Side chains at the interface between a nanobody and a helix-turn-helix protein

The target was a DNA-binding helix-turn-helix protein from Eubacteriales, possibly a single domain of it: MESKDILALNLLRFRNDNNLSQEELAWKSGLSVKGYAQIERAEVQSSLKTLDKLSRGTGLSVLALLTHPSI

The starting binder was a nanobody of 123 residues: QVQLVESGGGLVQPGGSLRLSCAASGFTISSYIMTWVRQAPGKGPEWIATILTGEYTDYDDSTKGRFTISRDNAKNTLYLQMTSLKPEDTALYYCAKDSSHSLAELLSNKDYRGPGTQVTVSS

Predicted structure:
């Protein structure tokens, strides 16, 4: 399981837990909706800068974003 | 036209099992993130489980270990296998295509979900 897959799962879980659309989380993270959607589909490798943006948007640390959700 | 039709709900005793189905038409389910959501009377929507295009799955903590999301790409059908059912699982269960929307938006717009199937867990 690659880091991009773990990130996608954590972002989906965050949005679902907080009742957010992709557009709303993209806005909170300072990302385009298209760019956010690609990340959430695990279609792209995210830069450290993008991870920092997602961390600000979610309030989760970069470590938390890249740690597999508990099974 | 995209359509999702849930089935397999019913009345079951606590500890029982049900398998929900979601027949999809107008799109290929393997190409999209697919999600099960439920809503009980007087409550907001609850995320249950998601399956990614790469077959990775994730579950809400309350259903993890009891529920299994899967799909049969040949039949274009999504499943939710439920075991160890509890009265708290009583709800209308929906499958949803593409999680770009909030859960509330998904439930308000039938273009992205089916009509739902009722699961009632009662002694």
């Amino acid at each position: 399981m690659e880091s991009k897959d773990i990130l996608a799962l954590n972002l989906l879980r965050f949005r679902n837990d907080n009742n957010l659309s992709q557009e709303e989380l993209a806005w909170k993270s300072g990302l385009s909706v298209k760019g956010y959607a690609q990340i959430e589909r695990a279609e792209v490798q995210s830069s450290l800068k993008t991870l920092d943006k997602l961390s600000r948007g979610t309030g989760l640390s970069v470590l938390a974003l890249l740690t597999h959700p508990s099974i | 036209q995209v359509q999702l039709v849930e089935s397999g709900g019913g009345l079951v005793q606590p500890g029982g099992s049900l398998r929900l189905s979601c027949a999809a038409s107008g799109f290929t389910i393997s190409s999209y993130i697919m999600t099960w959501v439920r809503q009980a009377p007087g409550k907001g929507p609850e995320w249950i489980a998601t399956i990614l295009t790469g077959e990775y799955t994730d579950y809400d903590d309350s259903t993890k270990g009891r529920f299994t999301i899967s799909r049969d790409n040949a039949k274009n059908t999504l499943y939710l296998q439920m075991t160890s059912l509890k009265p708290e699982d009583t709800a209308l269960y929906y499958c949803a295509k593409d999680s770009s929307h909030s859960l509330a938006e998904l439930l308000s717009n039938k273009d992205y979900r089916g009509p739902g199937t009722q699961v009632t867990v009662s002694s």

The site lay mainly along the target helix carrying D5 to D17 and the following stretch through Q22, with M1, E40 and R41 nearby. The binder's CDR1 set I33 against target L12 and R41. In CDR2, L52 rested on target L9 and Y56 on M1 and D5, while D58 and framework D61 formed salt bridges with target R13. CDR3 met target R15, N19 and Q22 largely through backbone hydrogen bonds.

Numbering is sequential along each chain and follows no antibody scheme. All structures and binding effects here were computed, and none was measured in an experiment.

The first candidate combined Y to L at position 56, H to L at position 101 and A to N at position 104, and came out about level with the start in the prediction. L56 traded target M1 for L9 while staying against D5. L101 kept the backbone hydrogen bond to target R15, and N104 kept the one to N19 while adding side-chain contact. Binder T50 replaced I33 against target L12. The start remained the working design.

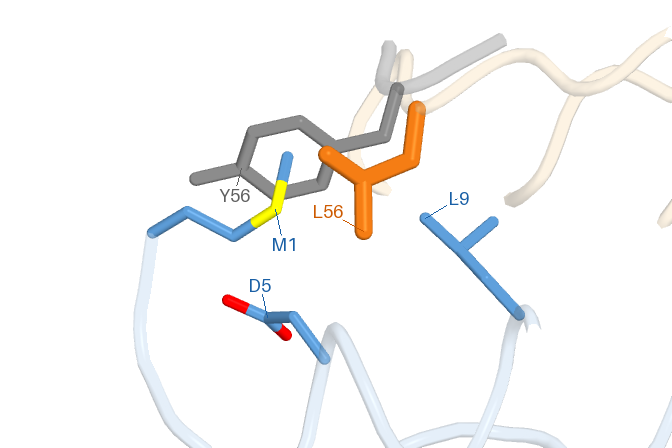
Y to L at position 56 is shown with target M1, D5 and L9, the old side chain gray, the new one orange and the target's residues blue. Here and below, any dashes link polar atoms that lie close in one sampled model; the text follows the consensus of the predictions, so the two can differ.

Y to K at position 56, together with A to Q at position 104, was predicted to impair binding. No reliable bound arrangement emerged. A charged lysine may have been a poor substitute for the ring lying on target M1 and D5, but its effect could not be separated from that of glutamine near target N19.

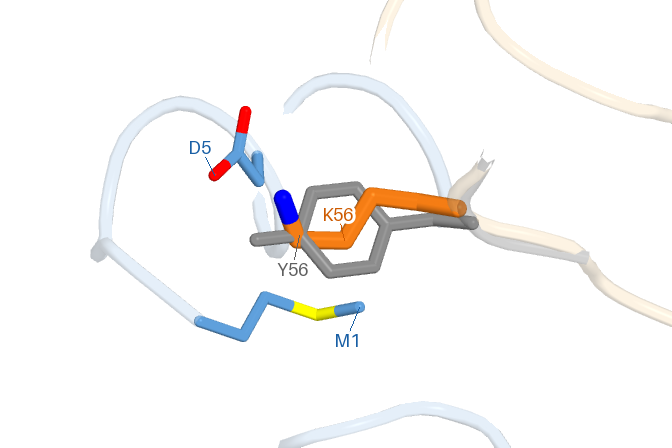
Y to K at position 56 is shown with target M1 and D5.

With I to H at position 33 and A to S at position 104, the next candidate came out ahead in the prediction and became the working design. H33 exchanged isoleucine's contact with target L12 and R41 for a hydrogen bond to the backbone of E40. S104 retained the backbone bond to target N19 and added one from its hydroxyl, a natural partner for asparagine. Binder D58 also settled against target P69. Either mutation could have supplied the gain.

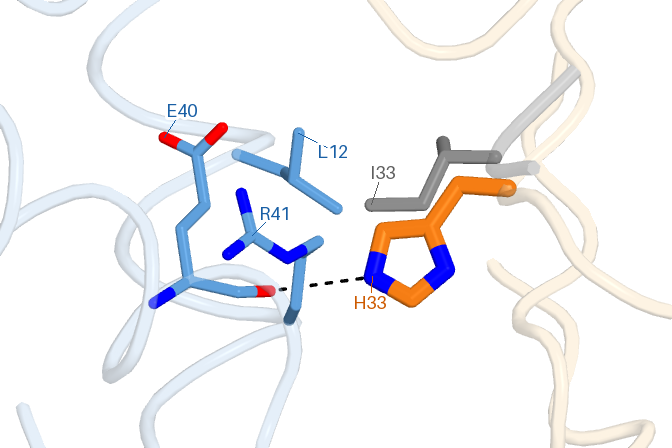
I to H at position 33 is shown with target L12, E40 and R41.

L to F at position 103 came out behind the working design in the prediction. Leucine had lain against target N16, with its backbone bonded to N19. The new complex could not be modelled confidently, so a poor fit of the larger, rigid ring was only an inference.

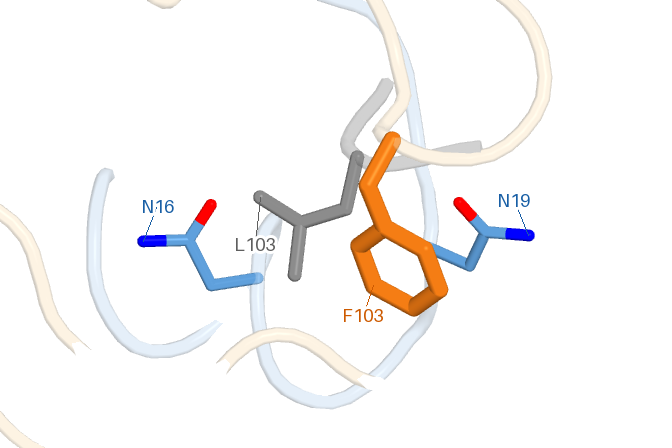
L to F at position 103 is shown with target N16 and N19.

S to Y at position 102 was predicted to impair binding severely. The small serine had nestled against target N19 and L20, and with tyrosine the binder found no dependable placement. There was probably too little room beside this target loop.

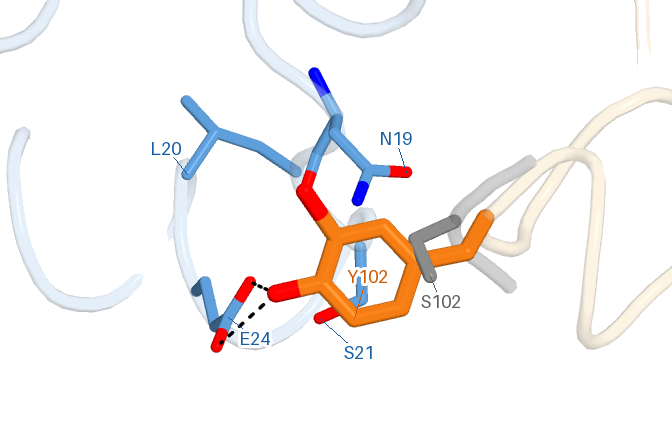
S to Y at position 102 is shown with target N19, L20, S21 and E24.

A candidate carrying H to I at position 33, G to A at position 54 and S to G at position 100 came out far ahead in the prediction. The restored I33 gave up the bond to target E40 and again covered L12 and R41. A54 grazed target D5, where glycine had made no lasting contact. G100 lost serine's packing against target Q22 but preserved the hydrogen bond between their backbones. Nonpolar contact and glycine's freedom to bend may both have helped, though no mutation was isolated. All three joined S104 in the working design.

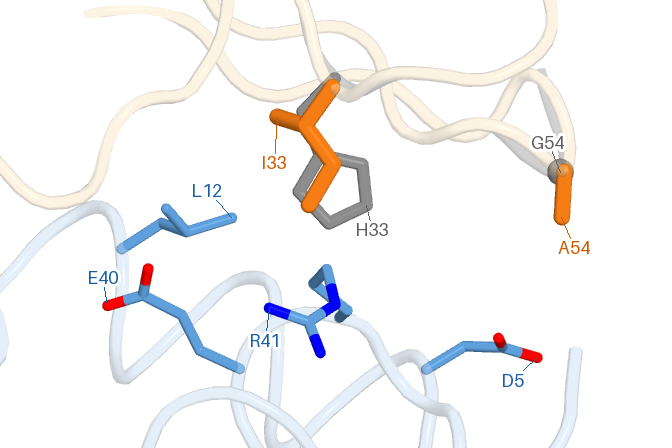
H to I at position 33 and G to A at position 54 are shown with target D5, L12, E40 and R41.

Next came I to L at position 33, L to A at position 52 and D to Y at position 58, which together fell far behind in the prediction. L33 reached target R41 but not L12, and A52 lost leucine's contacts with D5 and L9. Y58 gave up the salt bridge to target R13 and the contact with P69, instead lying on L9 and L12 and bonding to the backbone of E40. The binder shifted, losing hydrogen bonds from its Y59 to target R13 and from its Y56 to the backbone of M1. The new contacts apparently could not make up for the old.

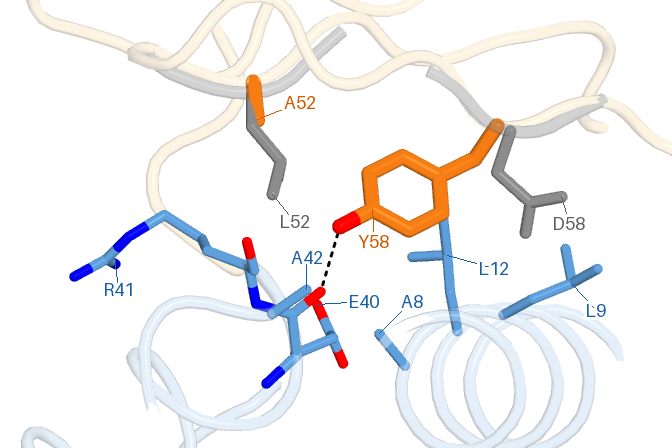
D to Y at position 58 and L to A at position 52 are shown near target L9, L12, E40 and R41, with the old binder laid onto the new pose.

Pairing L to T at position 52 with H to G at position 101 was predicted to impair binding. Where leucine had pressed against target D5 and L9, the shorter threonine only brushed L9 and L12. G101 kept the backbone bond to target R15. Binder Y56 gained contact with target L9 but lost its bond to M1, and binder I33 left R41. Thinner nonpolar cover at position 52 was a plausible cause, as was a looser CDR3.

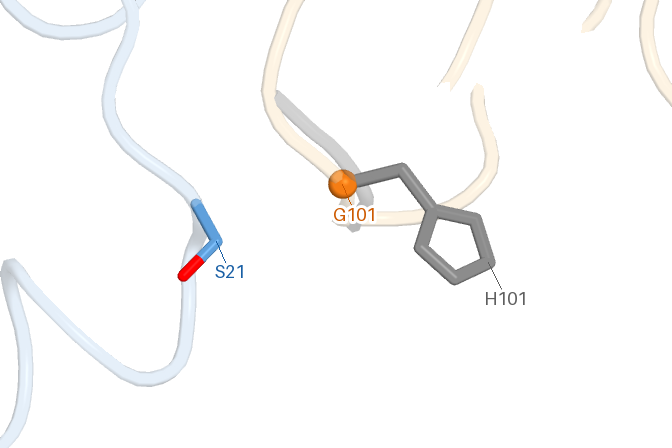
H to G at position 101 is shown with target S21.

G to Y at position 100 put the next candidate far behind in the prediction. The backbone bond to target Q22 survived, and the ring even added contact with that residue, so the contacts did not explain the loss. The loop may have preferred a shape more easily reached with a small residue.

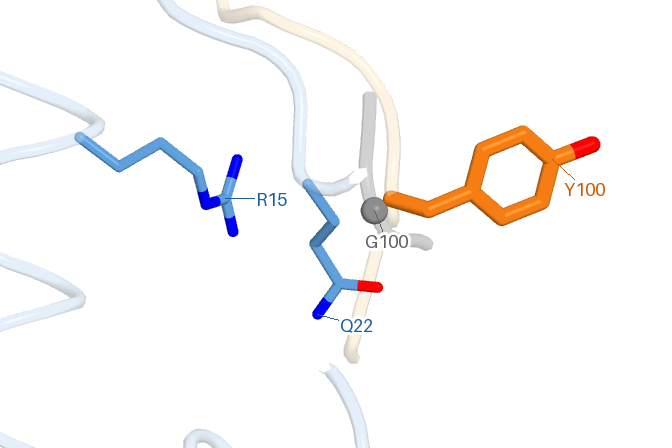
G to Y at position 100 is shown with target R15 and Q22.

For S to D at position 102, the prediction was greatly impaired binding. Aspartate still sat against target N19 and L20, but it brought a negative charge close to E24. Repulsion probably contributed, and the earlier result with uncharged tyrosine suggested that size mattered too.

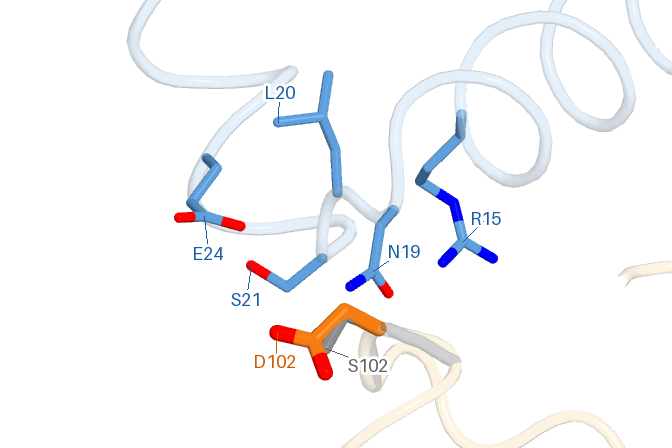
S to D at position 102 is shown with target R15, N19, L20, S21 and E24.

L to T at position 103 came out far behind in the prediction. The backbone bond to target N19 remained, but the contact with N16 disappeared. Taken with phenylalanine, this suggested a need for leucine's particular reach and shape, even against a polar target residue.

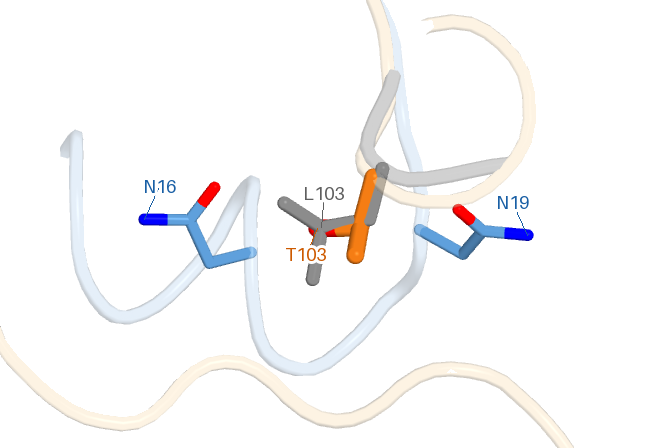
L to T at position 103 is shown with target N16 and N19.

Y to D at position 56 was predicted to impair binding sharply. Tyrosine had covered target M1 and D5 and hydrogen-bonded to the backbone of M1. Aspartate did neither, and it placed its carboxylate near that of target D5, where the two probably repelled each other.

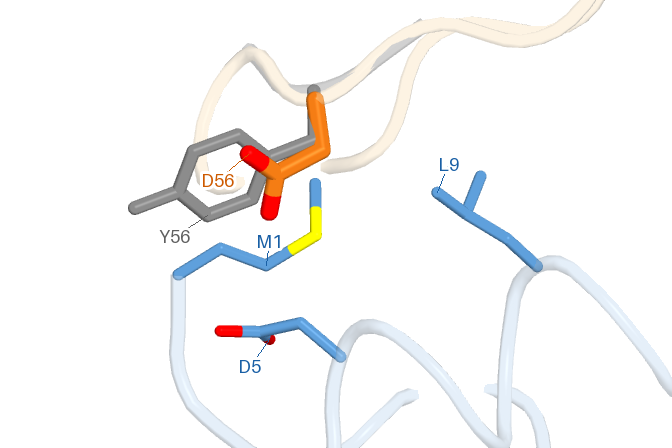
Y to D at position 56 is shown with target M1, D5 and L9.

The candidate with A to G at position 54 and D to Y at position 58 came out far behind in the prediction. G54 lost the light touch on target D5, and Y58 again left R13 and P69 for L9 and L12. As the binder moved, its W47 met target L12, but its I33 lost L12, its L52 lost L9 and its Y56 lost the bond to M1. Both candidates containing Y58 had shifted, suggesting that the salt bridge helped position the binder, although neither tested that mutation alone.

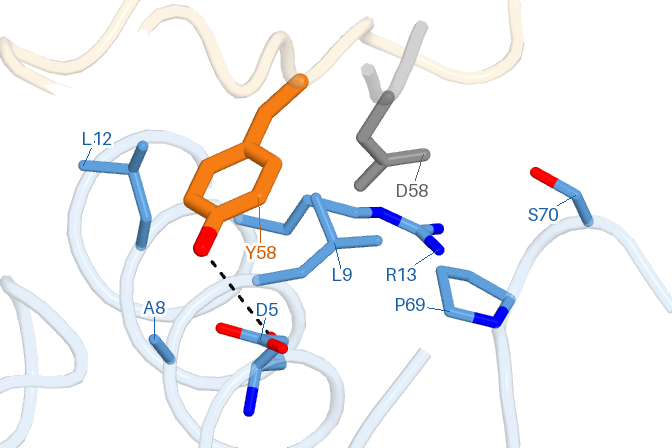
D to Y at position 58 is shown among target residues including L9, L12, R13 and P69.

E to G at position 55 was predicted to improve binding and was carried into the working design. Neither residue made a stable contact with the target, so the contacts offered no explanation. Glycine may have eased the CDR2 turn, or removing a negative charge may have helped a loop lying near target D5.

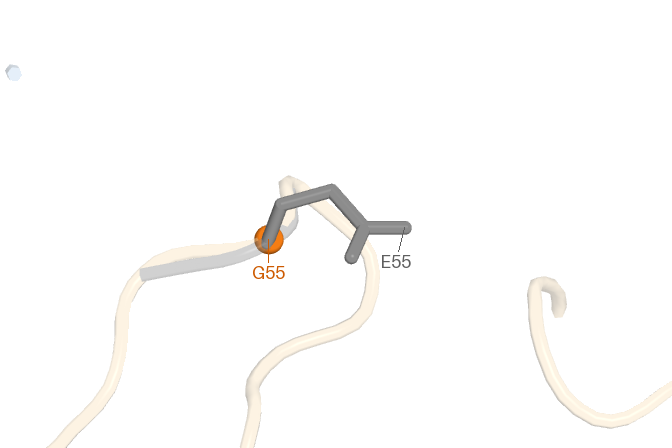
E to G at position 55 is shown, with no target residue close enough to be drawn.

Against this working design, Y to N at position 56 came out far behind in the prediction. Asparagine still touched target M1 and D5 but lost the hydrogen bond to M1. It is uncharged, so repulsion could not be the whole story at this position. Since leucine had been tolerated in an earlier combination, the loss of nonpolar surface probably mattered.

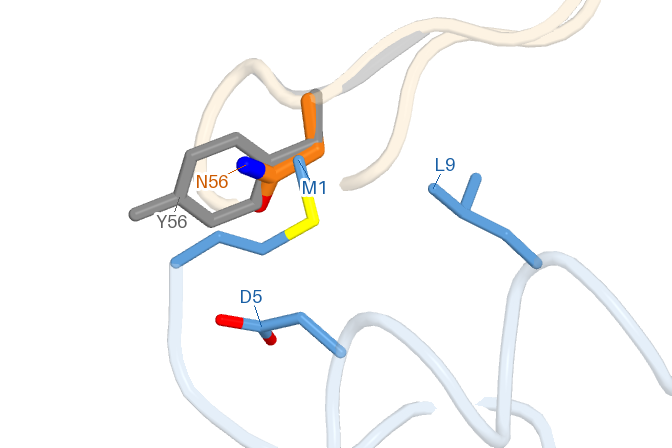
Y to N at position 56 is shown with target M1, D5 and L9.

D to L at position 98, made alongside L to F at position 103, was predicted to impair binding greatly. L98 removed a negative charge near target E40 and reached L12, and the backbone of binder S99 gained a bond to target R15. F103 kept its backbone bond to target N19 but lost contact with N16. Phenylalanine had already fallen behind on its own and was a likely contributor, leaving the effect of L98 unresolved.

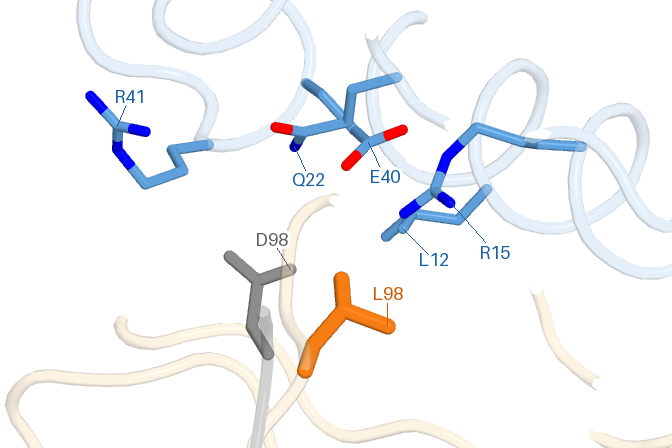
D to L at position 98 is shown with target L12, R15, Q22, E40 and R41.

Another candidate joined Y to S at position 56, S to V at position 102 and L to Y at position 103, and came out far behind in the prediction. Its structure was too uncertain to assign contacts. The replaced residues had met target M1, D5, N16, N19 and L20, and all three positions had been sensitive to single mutations, so any of them could have contributed.

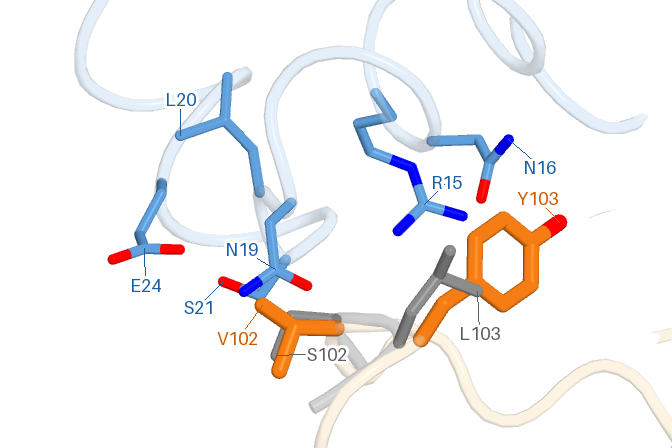
S to V at position 102 and L to Y at position 103 are shown near target R15, N16, N19 and L20.

The best design overall was the working design that acquired G55, far ahead of the start in the prediction: QVQLVESGGGLVQPGGSLRLSCAASGFTISSYIMTWVRQAPGKGPEWIATILTAGYTDYDDSTKGRFTISRDNAKNTLYLQMTSLKPEDTALYYCAKDSGHSLSELLSNKDYRGPGTQVTVSS

It differed from the start by G to A at position 54, E to G at position 55, S to G at position 100 and A to S at position 104. Its interface was modelled with confidence.

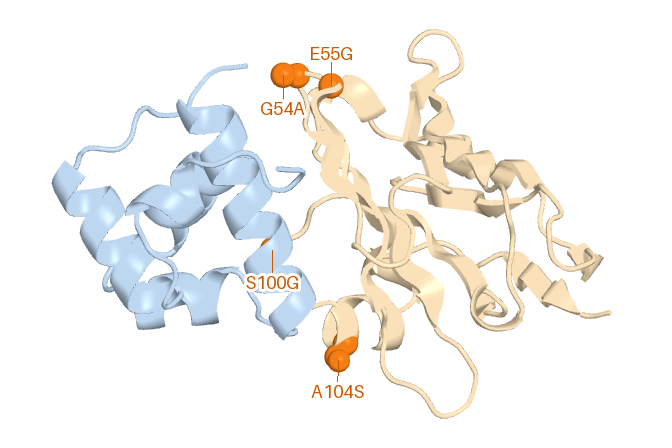
The whole final complex is shown with the target pale blue, the binder pale orange and the side chains that differ from the start as orange spheres.

Along the target helix, the predictions favored nonpolar cover beside complementary charge. That meant binder I33 on target L12 and R41, L52 on D5 and L9, and a bulky, largely nonpolar Y56 on M1 and D5, with acidic binder D58 and D61 facing target R13 and framework W47 against R13 and N16. Support for positions 33, 52 and 58 came only from combined mutations, and W47 and D61 were never varied. Glycine was preferred to glutamate at position 55.

In CDR3, the predictions favored side chains compatible with close backbone bonding to target R15, Q22 and N19: glycine at position 100, a small neutral serine at 102, leucine at 103 against target N16 and, less certainly, a hydrogen-bonding serine at 104. They disfavored aromatic rings at positions 100, 102 and 103, short polar replacements at 56 and 103, added negative charge beside target D5 or E24, and combinations that sacrificed the salt bridge from binder D58 to target R13.